Interviewer: What is the target?

Designer: A 4-fold beta flower protein from Eubacteriales, possibly a single domain of it. The site combines strands rich in aromatic side chains with neighbouring, largely polar loops.

Interviewer: The binder is an antibody Fv, numbered sequentially along each chain.

The target sequence is MTTYFYDQKSGNPVCYSSNAKDYYTMNGVAYAYVKNGYWYSYKDNSWIGWQKDNWLYDSNGNPLYFTEKR

The starting binder is VH: EVQLVESGGGLVQPGGSLRLSCAASGFTISESIMHWVRQAPGKGLEWVASISPGAGYTSYADSVKGRFTISADTSKNTAYLQMNSLRAEDTAVYYCARMDMSTPGRYGDFNTMEYWGQGTLVTVSS VL: DIQMTQSPSSLSASVGDRVTITCRASQSVDIYVAWYQQKPGKAPKLLIYSASSLQSGVPSRFSGSRSGTDFTLTISSLQPEDFATYYCQQKNKYPWTFGQGTKVEIK

Co-folded model of the target and the binder:
């Protein structure tokens, strides 16, 4: 089961996961890992944002990416 | 009903410390970004600090960086502002706030879940 | 840092007047601007979020608009209860910044 997240503004796919825990860029590069709905960068372990329902919110609380409801 | 109640303000000498508390009810702070905003007497609003859910991200105004620490205790549903090395210019009413977007419909249909406490006064004076 | 330059600093108007308050961001803040009303001794009250979205429970005489980095709060027909100080705030990038405030007085 592949989950895609899309950019809020453009609607373009940004990243995907087969396990909803490890996300990869559309080029297959490790992008983010998820713990308890919190997203962290694989590059430097920095906090990217939090997921609530089908939306990822950035550090400012603004919607960043979305996924399709299942 | 959502409520935020600040406490811990008071009079303190320059160089002193205080810890402000923000007790939340009607929502779980582990699901919200919590903020502190201050207002000096007769002056405008100044953002002070923010903490993300799970304490994954914190941010501070340059004027308080290194002296103030924002934190949260999810077991008490309470956010804190530890203020060290206080200065006269830190004198203000301190507000805590929640400023999250709600779960939306698609594109541009978001609602905010924004709530403010009543504020607590911190006076730094010799 | 993103500066929010708010104008005017104060104004006086009569009940029923159309009031316009402007706020200019020093760089792009997208739509992430909020407008607040604050009465003496009270916490700020959110009026407008995301530049133009009206907060629940706020009278429809309040509206917000955006043109590039210029943001406007409009009160279409000023009421006696609208005597207050108004602030804009950008929430696009930390540090979050407020405008200097506009005090609205009723003649």
């Amino acid at each position: 089961m592949t989950t895609y997240f899309y950019d809020q503004k453009s609607g373009n796919p940004v990243c995907y996961s087969s396990n909803a825990k490890d996300y990869y860029t559309m080029n297959g590069v490790a992008y983010a890992y998820v713990k308890n709905g919190y997203w962290y960068s694989y590059k430097d372990n920095s906090w990217i944002g939090w997921q609530k329902d089908n939306w990822l919110y950035d550090s400012n609380g603004n919607p960043l990416y979305f996924t399709e409801k299942r | 009903e959502v409520q935020l109640v600040e406490s811990g303000g008071g009079l303190v000498q320059p160089g002193g410390s205080l810890r402000l508390s923000c007790a939340a009810s009607g929502f779980t702070i582990s699901e919200s970004i919590m903020h502190w905003v201050r207002q000096a007497p007769g002056k405008g609003l100044e953002w002070v600090a923010s903490i993300s859910p799970g304490a994954g991200y914190t941010s501070y105004a340059d004027s308080v960086k290194g002296r103030f620490t924002i934190s949260a205790d999810t077991s008490k549903n309470t956010a804190y502002l530890q203020m060290n090395s206080l200065r006269a210019e830190d004198t203000a009413v301190y507000y805590c706030a929640r400023m999250d977007m709600s779960t939306p419909g698609r594109y541009g249909d978001f609602n905010t879940m924004e709530y403010w406490g009543q504020g607590t006064l911190v006076t730094v004076s010799s | 840092d993103i500066q929010m330059t708010q104008s005017p600093s104060s104004l006086s108007a009569s009940v029923g007047d159309r009031v316009t308050i402007t706020c200019r961001a020093s760089q792009s803040v997208d739509i992430y601007v909020a407008w607040y009303q604050q009465k003496p001794g009270k916490a700020p009250k959110l009026l407008i979020y995301s530049a133009s979205s009206l907060q629940s429970g706020v009278p429809s005489r309040f509206s917000g608009s955006r043109s590039g980095t210029d943001f406007t709060l409009t009160i279409s027909s000023l009421q006696p209860e609208d005597f207050a100080t108004y602030y804009c705030q950008q929430k696009n990038k930390y540090p979050w910044t407020f405008g200097q405030g506009t005090k609205v007085e009723i003649k």

How are the effects judged?

Designer: Every structure and every effect on binding comes from a computational prediction, not a measurement.

Interviewer: What would you expect from heavy-chain p.Glu31Asp?

Designer: Weaker predicted binding. Glu31, in CDR-H1, only grazes target Trp50, and with aspartate there is no reliable pose. The charge is the same, so reach may matter, but so faint a contact explains little.

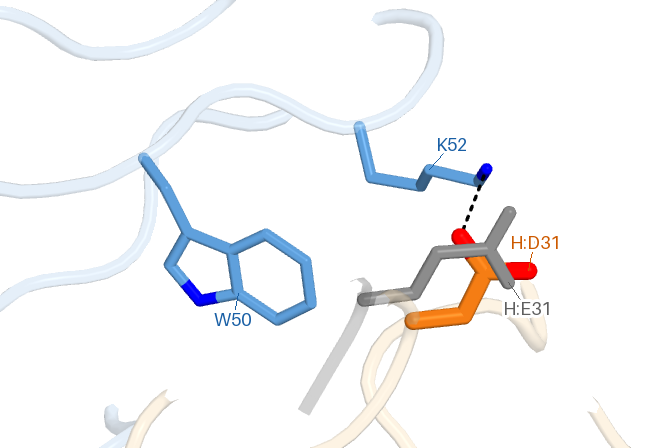
Heavy-chain p.Glu31Asp near target Trp50 and Lys52, with the old side chain gray, the new one orange and target residues blue. Only one of the repeated predictions is pictured each time, with dashes for its possible hydrogen bonds; the text goes by what most predictions agree on, which may be fewer bonds.

Interviewer: Is heavy-chain p.Tyr57Glu with p.Met101Arg beneficial, detrimental or neutral?

Designer: Detrimental, by prediction. In CDR-H2, Tyr57 rests against target Trp47 and Ser59; in CDR-H3, Met101 meets the target's own Tyr57 and Gly61. The candidate has no dependable pose. Charges probably suit these packing roles poorly, though either mutation could be responsible.

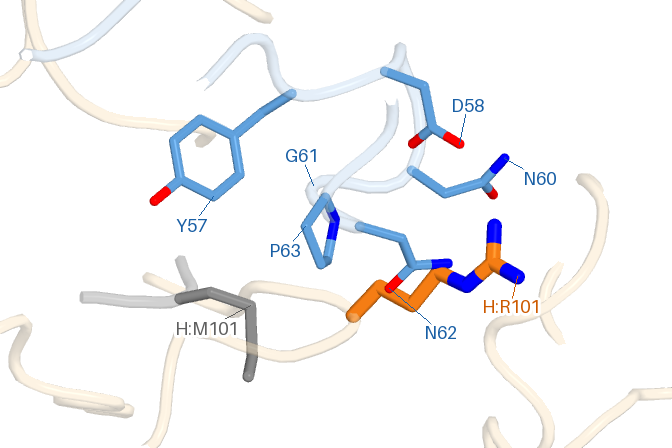
Heavy-chain p.Met101Arg, overlaid on the earlier pose, near target Tyr57 and Asp58 and the Asn60 to Pro63 stretch.

Interviewer: What does heavy-chain p.Gly56Met do?

Designer: It impairs modelled binding. Gly56 brushes target Trp47, and methionine leaves the placement uncertain. CDR-H2 may need glycine's flexibility here, or lack room for a long side chain.

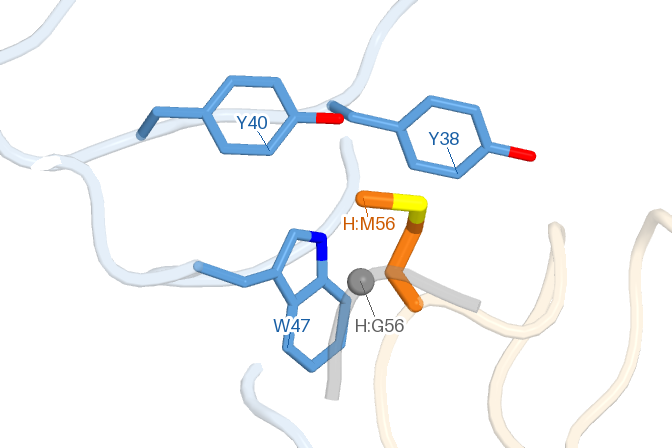
Heavy-chain p.Gly56Met near target Tyr38, Tyr40 and Trp47.

Interviewer: Tighter or looser after heavy-chain p.Ser30Glu with light-chain p.Lys93Arg?

Designer: Tighter, as predicted, so this becomes the parent sequence. In CDR-H1, Ser30's backbone hydrogen bond to target Tyr38 gives way to a faint touch. In CDR-L3, arginine skims target Asn60 as lysine does.

Elsewhere in the heavy chain, Ile33 gains packing on target Trp47, while Ala55 gains packing on target Tyr38 and a backbone hydrogen bond to Tyr40. Heavy-chain Pro53 and Met101 lose target Trp50 and Tyr57, respectively. The benefit may come from this resettling, and neither mutation can claim it alone.

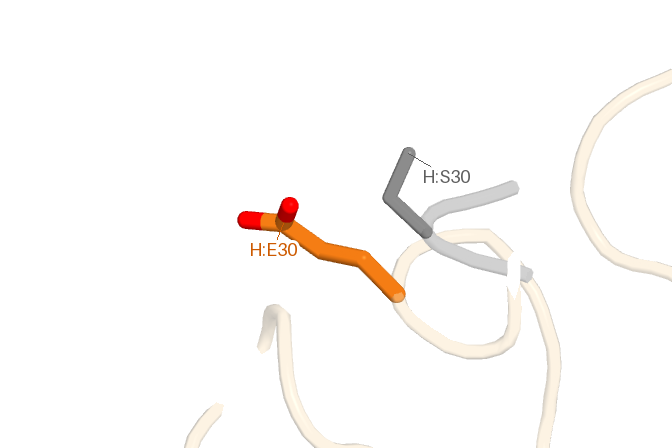
Heavy-chain p.Ser30Glu, with no target residue close enough to draw.

Interviewer: Would heavy-chain p.Ala55Tyr with p.Gly108Tyr be worth keeping?

Designer: No, predicted binding declines sharply. Ala55 nestles against target Tyr38 and Trp47, while Gly108, in CDR-H3, hardly reaches target Pro63. With two large rings added, no credible pose emerges. Crowding at either position is plausible.

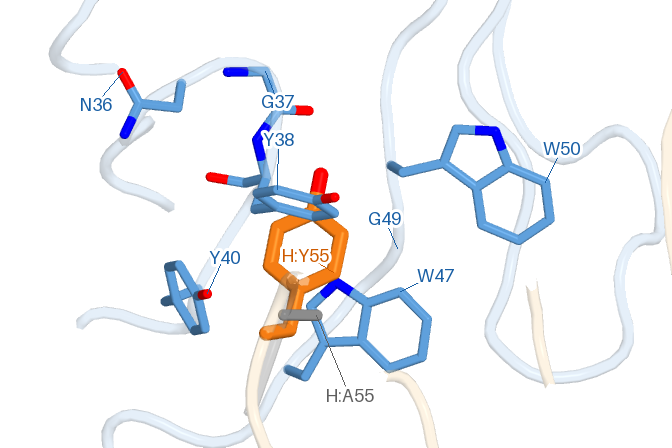
Heavy-chain p.Ala55Tyr, overlaid on the earlier pose, near target Tyr38, Tyr40, Trp47 and Trp50.

Interviewer: Is light-chain p.Arg93Leu tolerated without loss of affinity?

Designer: No, computed affinity falls. Both side chains make only glancing contact with target Asn60, so the contacts don't explain it. A polar residue may simply suit this edge better.

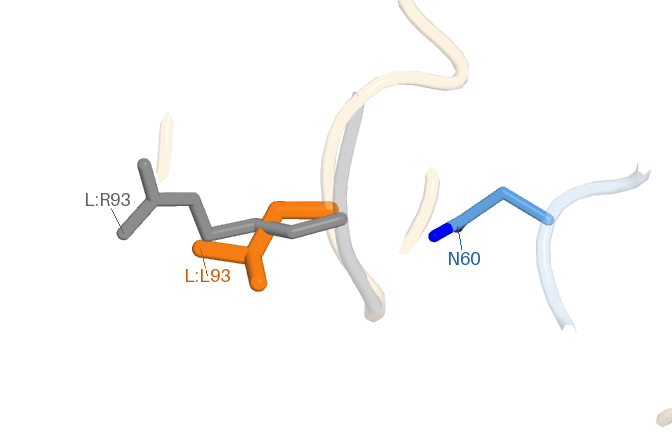
Light-chain p.Arg93Leu beside target Asn60.

Interviewer: What do you expect from heavy-chain p.Ala55Gly with light-chain p.Tyr94Asn?

Designer: Much weaker predicted binding, with no settled pose. Glycine removes the methyl group lying against target Tyr38 and Trp47. Asparagine removes a CDR-L3 ring that covers target Ser59 and Asn60 and hydrogen-bonds to the Ser59 backbone. Either loss could matter.

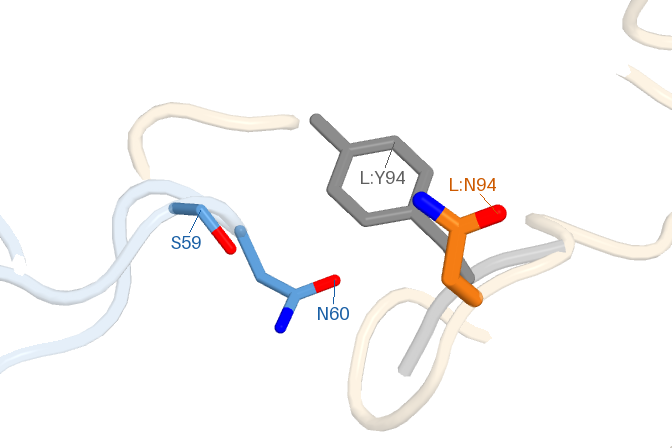
Light-chain p.Tyr94Asn, overlaid on the earlier pose, beside target Ser59 and Asn60.

Interviewer: How would you label heavy-chain p.Ser52Gln with light-chain p.Asn92Ser?

Designer: Beneficial in the prediction, and both enter the parent sequence. Gln52, in CDR-H2, keeps serine's packing on target Trp47 and adds a hydrogen bond to target Tyr38. Light-chain Ser92 preserves the backbone hydrogen bond to target Asn60. Heavy-chain Ser102 and Pro104 lose a backbone hydrogen bond and packing, respectively, with target Lys52. Glutamine's longer polar reach is an appealing explanation, but it isn't tested alone.

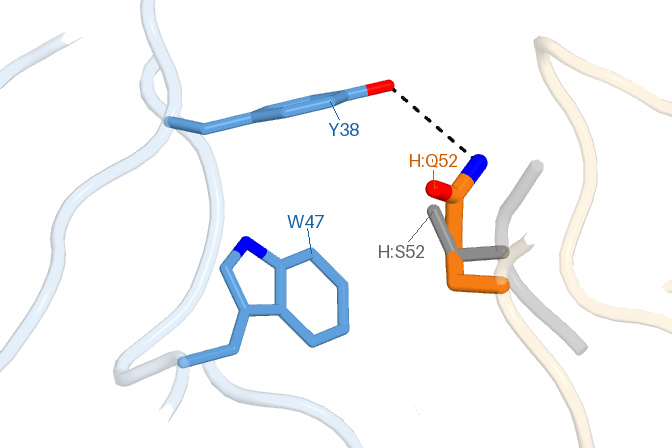
Heavy-chain p.Ser52Gln beside target Tyr38 and Trp47.

Interviewer: Explain the effect of heavy-chain p.Gly54Pro with light-chain p.Lys91Ala.

Designer: They severely impair modelled binding. Gly54, in CDR-H2, sits at the fringe of target Tyr38 and Tyr40. Lys91, in CDR-L3, hydrogen-bonds to the target's Asn60 backbone and bonds to Asn62 through both side chain and backbone. The candidate finds no trustworthy pose. Alanine cannot make those side-chain bonds, and proline may also strain its loop.

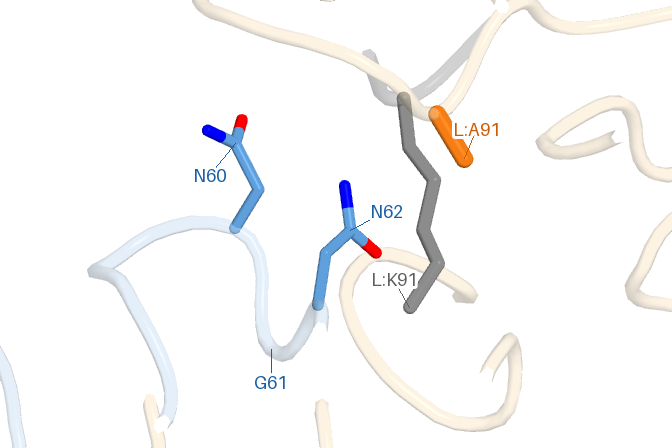
Light-chain p.Lys91Ala, overlaid on the earlier pose, beside target Asn60, Gly61 and Asn62.

Interviewer: Tighter or looser with light-chain p.Lys91Ser?

Designer: Looser, the prediction says. Serine keeps the backbone hydrogen bond to target Asn62 but loses lysine's side-chain bonds to Asn60 and Asn62, presumably because it is too short. A new backbone bond from light-chain Tyr94 to target Asn60 apparently doesn't compensate.

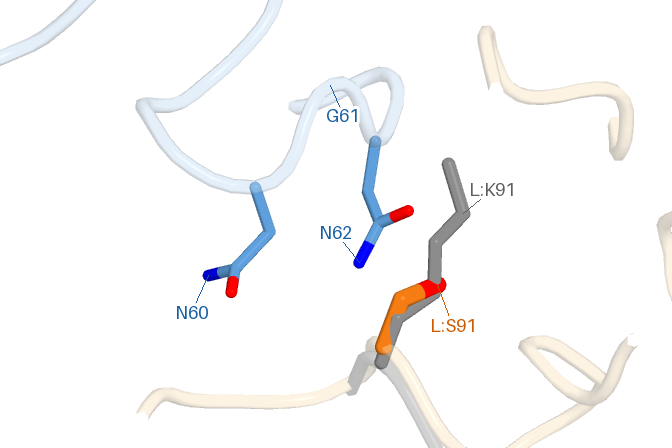
Light-chain p.Lys91Ser beside target Asn60, Gly61 and Asn62.

Interviewer: Is heavy-chain p.Ala55Tyr worth adopting on its own?

Designer: No, computed binding drops steeply. Alanine lies against target Tyr38 and Trp47, whereas tyrosine meets Tyr40 and Trp47. Heavy-chain Ile33 loses target Trp47, Met99 loses target Asn60, and Met101 trades target Tyr38 for Tyr57 and Gly61. Although light-chain Tyr94 gains a backbone bond to target Asn60, the ring seems to unseat the surrounding packing.

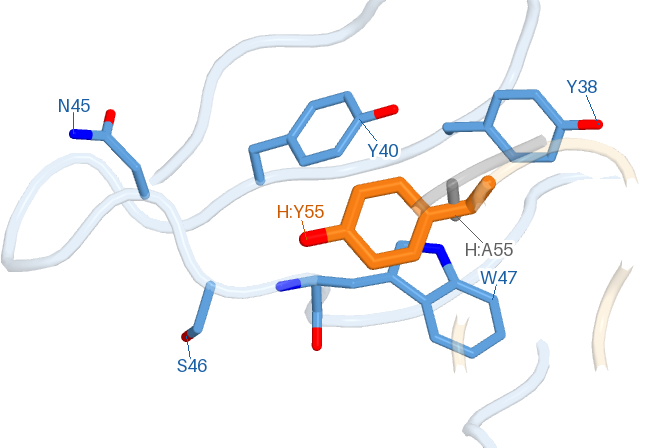
Heavy-chain p.Ala55Tyr near target Tyr38, Tyr40 and Trp47.

Interviewer: Is affinity preserved with heavy-chain p.Gly54Ser and light-chain p.Tyr32Phe?

Designer: No, much of the predicted affinity is lost. Ser54 presses against target Tyr38, which glycine only grazes. In CDR-L1, Tyr32 covers target Asn62 and Pro63, but phenylalanine keeps only Asn62. The pose also shifts. The missing hydroxyl may matter, though the two effects can't be separated.

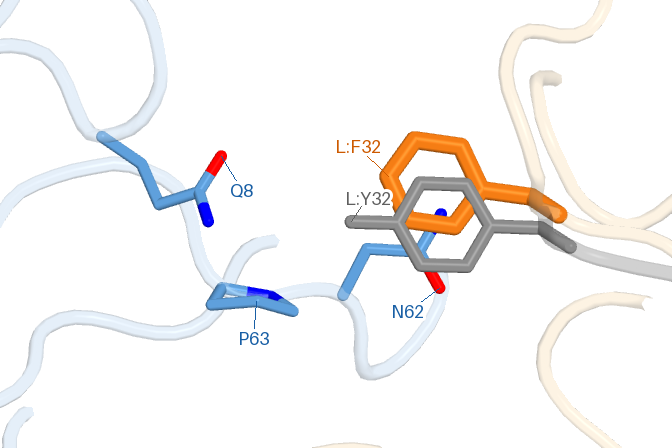
Light-chain p.Tyr32Phe near target Gln8, Asn62 and Pro63.

Interviewer: What should we expect from heavy-chain p.Met101Glu with light-chain p.Asp30Pro?

Designer: Far weaker modelled binding, and no reliable pose. In this parent sequence, Met101 lies among target Tyr38, Trp47 and Trp50, with a backbone hydrogen bond to Trp50. Asp30, in CDR-L1, forms a salt bridge with target Lys9. Putting a carboxylate among aromatic rings and removing that charge partner could both be costly.

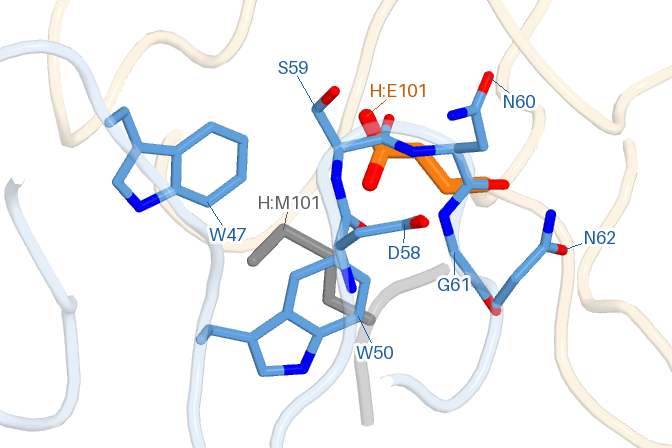
Heavy-chain p.Met101Glu, overlaid on the earlier pose, near target Trp47, Trp50 and the Asp58 to Asn62 stretch.

Interviewer: Which label fits heavy-chain p.Ala55Ile?

Designer: Strongly detrimental, as computed. Isoleucine touches the same target residues as alanine, Tyr38 and Trp47, so the contacts alone don't explain it. Together with the tyrosine result, it suggests a space suited to a methyl group.

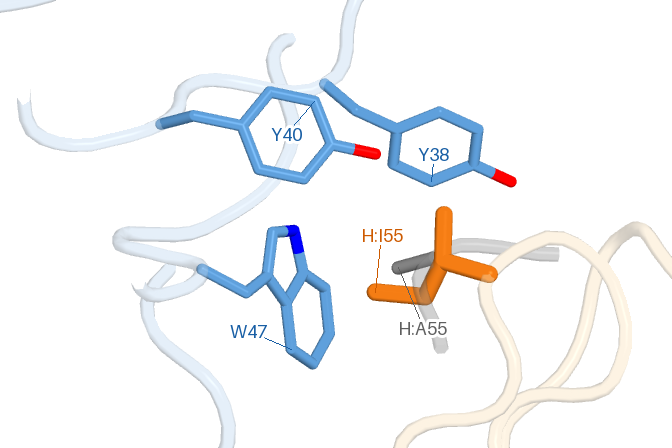
Heavy-chain p.Ala55Ile near target Tyr38, Tyr40 and Trp47.

Interviewer: What do heavy-chain p.Tyr57Phe and p.Tyr107Asp do together?

Designer: They enhance predicted binding and join the parent sequence. Phe57 retains the packing on target Trp47 and Ser59, suggesting the hydroxyl is dispensable. At position 107, in CDR-H3, neither tyrosine nor aspartate holds a lasting target contact. The contacts don't reveal where the gain comes from.

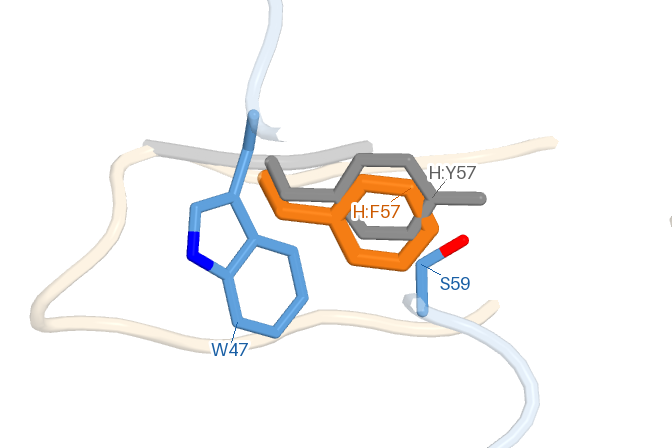
Heavy-chain p.Tyr57Phe beside target Trp47 and Ser59.

Interviewer: Tighter or looser after heavy-chain p.Ser102Tyr?

Designer: Tighter in the prediction, making this the parent sequence. Serine, in CDR-H3, scarcely reaches target Lys52, while tyrosine lies against both Trp50 and Lys52. A broad ring suits an indole and lysine's hydrocarbon stem. Heavy-chain Asp107 now forms a salt bridge with target Lys52, though it also nears the like-charged target Asp53. Heavy-chain Asn111 gains a hydrogen bond to the target's Gly61 backbone. The ring may help seat the whole loop.

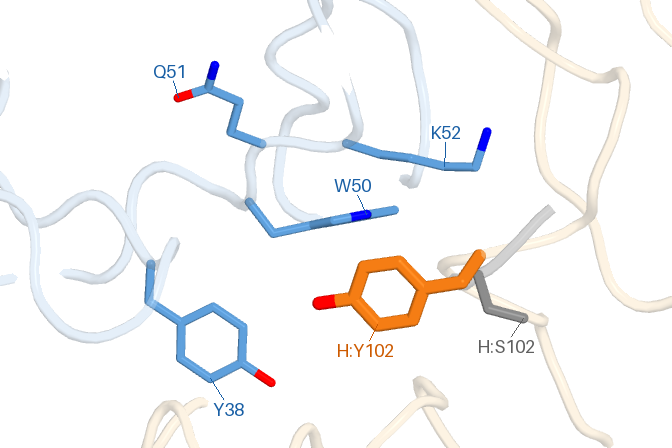
Heavy-chain p.Ser102Tyr near target Tyr38, Trp50, Gln51 and Lys52.

Interviewer: Would heavy-chain p.Gly54Leu be worth keeping?

Designer: Not especially; predicted binding barely changes, and the parent sequence stays. Leucine replaces glycine's faint contacts with target Tyr38 and Tyr40 by packing on Tyr38, to no evident benefit. Bulk alone therefore seems unlikely to explain the earlier results involving this position.

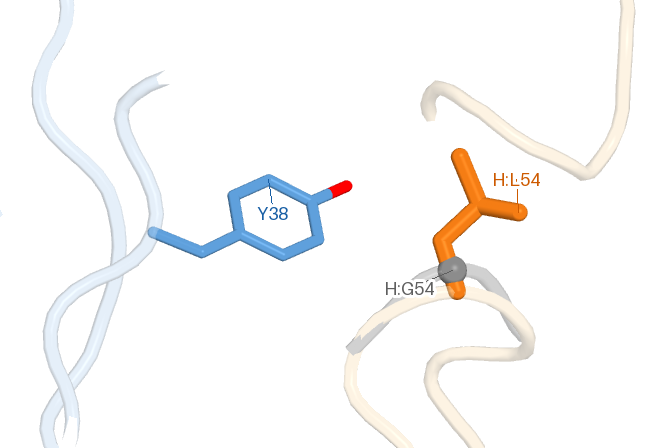
Heavy-chain p.Gly54Leu beside target Tyr38.

Interviewer: Is heavy-chain p.Met99Ala with light-chain p.Lys91Ser tolerated?

Designer: No, computed affinity falls a long way. Met99, in CDR-H3, lies against target Asn60 and Gly61, where alanine makes no stable contact. Ser91 again keeps only the backbone bond to target Asn62. Heavy-chain Asn111 gains packing and a hydrogen bond with that asparagine, but heavy-chain Ile33 loses target Trp47, and Gln52 and Met101 lose target Tyr38. Shortening two side chains on the same target loop probably loosens the wider interface.

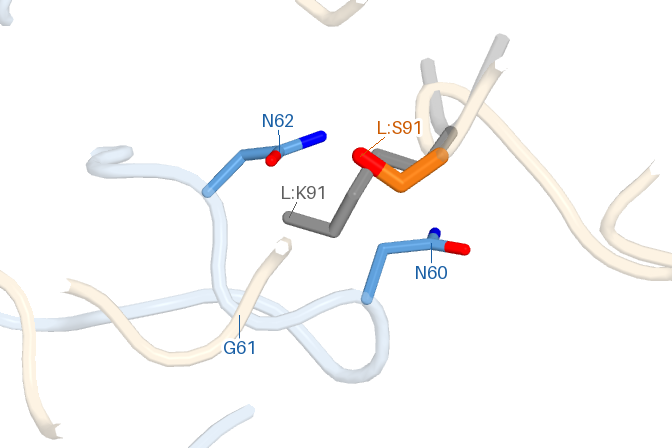
Light-chain p.Lys91Ser beside target Asn60, Gly61 and Asn62.

Interviewer: Which design comes out best overall?

Designer: The one carrying heavy-chain p.Ser30Glu, p.Ser52Gln, p.Tyr57Phe, p.Ser102Tyr and p.Tyr107Asp, with light-chain p.Asn92Ser and p.Lys93Arg. It is predicted to bind far better than the starting design, with a confidently modelled interface.

Its sequence is VH: EVQLVESGGGLVQPGGSLRLSCAASGFTIEESIMHWVRQAPGKGLEWVASIQPGAGFTSYADSVKGRFTISADTSKNTAYLQMNSLRAEDTAVYYCARMDMYTPGRDGDFNTMEYWGQGTLVTVSS VL: DIQMTQSPSSLSASVGDRVTITCRASQSVDIYVAWYQQKPGKAPKLLIYSASSLQSGVPSRFSGSRSGTDFTLTISSLQPEDFATYYCQQKSRYPWTFGQGTKVEIK

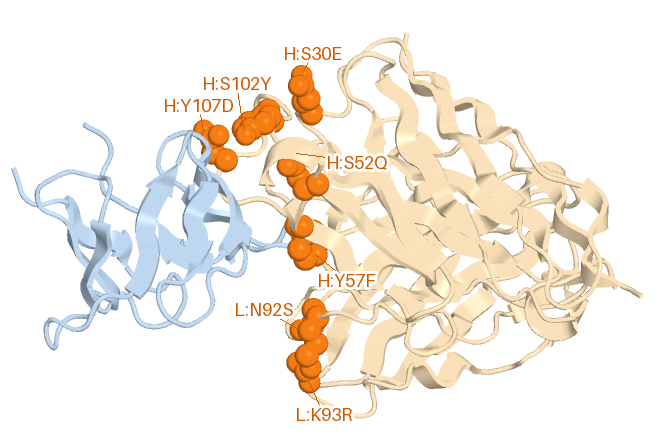
The whole final complex, with the target pale blue, the binder pale orange and side chains that differ from the start as orange spheres.

Interviewer: So what does this target want from a binder?

Designer: The predictions favor close packing over the target's aromatic patch of Tyr38, Trp47 and Trp50. The heavy chain supplies it through hydrophobic Ile33 and Met101, aromatic Phe57 and Tyr102, and small Ala55, while Gln52 adds a hydrogen bond to target Tyr38.

On the target loop from Ser59 to Asn62, they favor hydrogen bonds backed by packing. That means long light-chain Lys91, the backbone of Ser92 and the rings of Tyr32, Tyr94 and Trp96, helped by heavy-chain Met99, Phe110 and Asn111. Acidic light-chain Asp30 and heavy-chain Asp107 pair with target Lys9 and Lys52, respectively.

The predictions argue against enlarging heavy-chain Ala55 or Gly56, shortening heavy-chain Glu31 or light-chain Lys91, and placing leucine at light-chain position 93. Charges at heavy-chain positions 57 and 101 also look unfavorable, though that evidence comes only from paired mutations.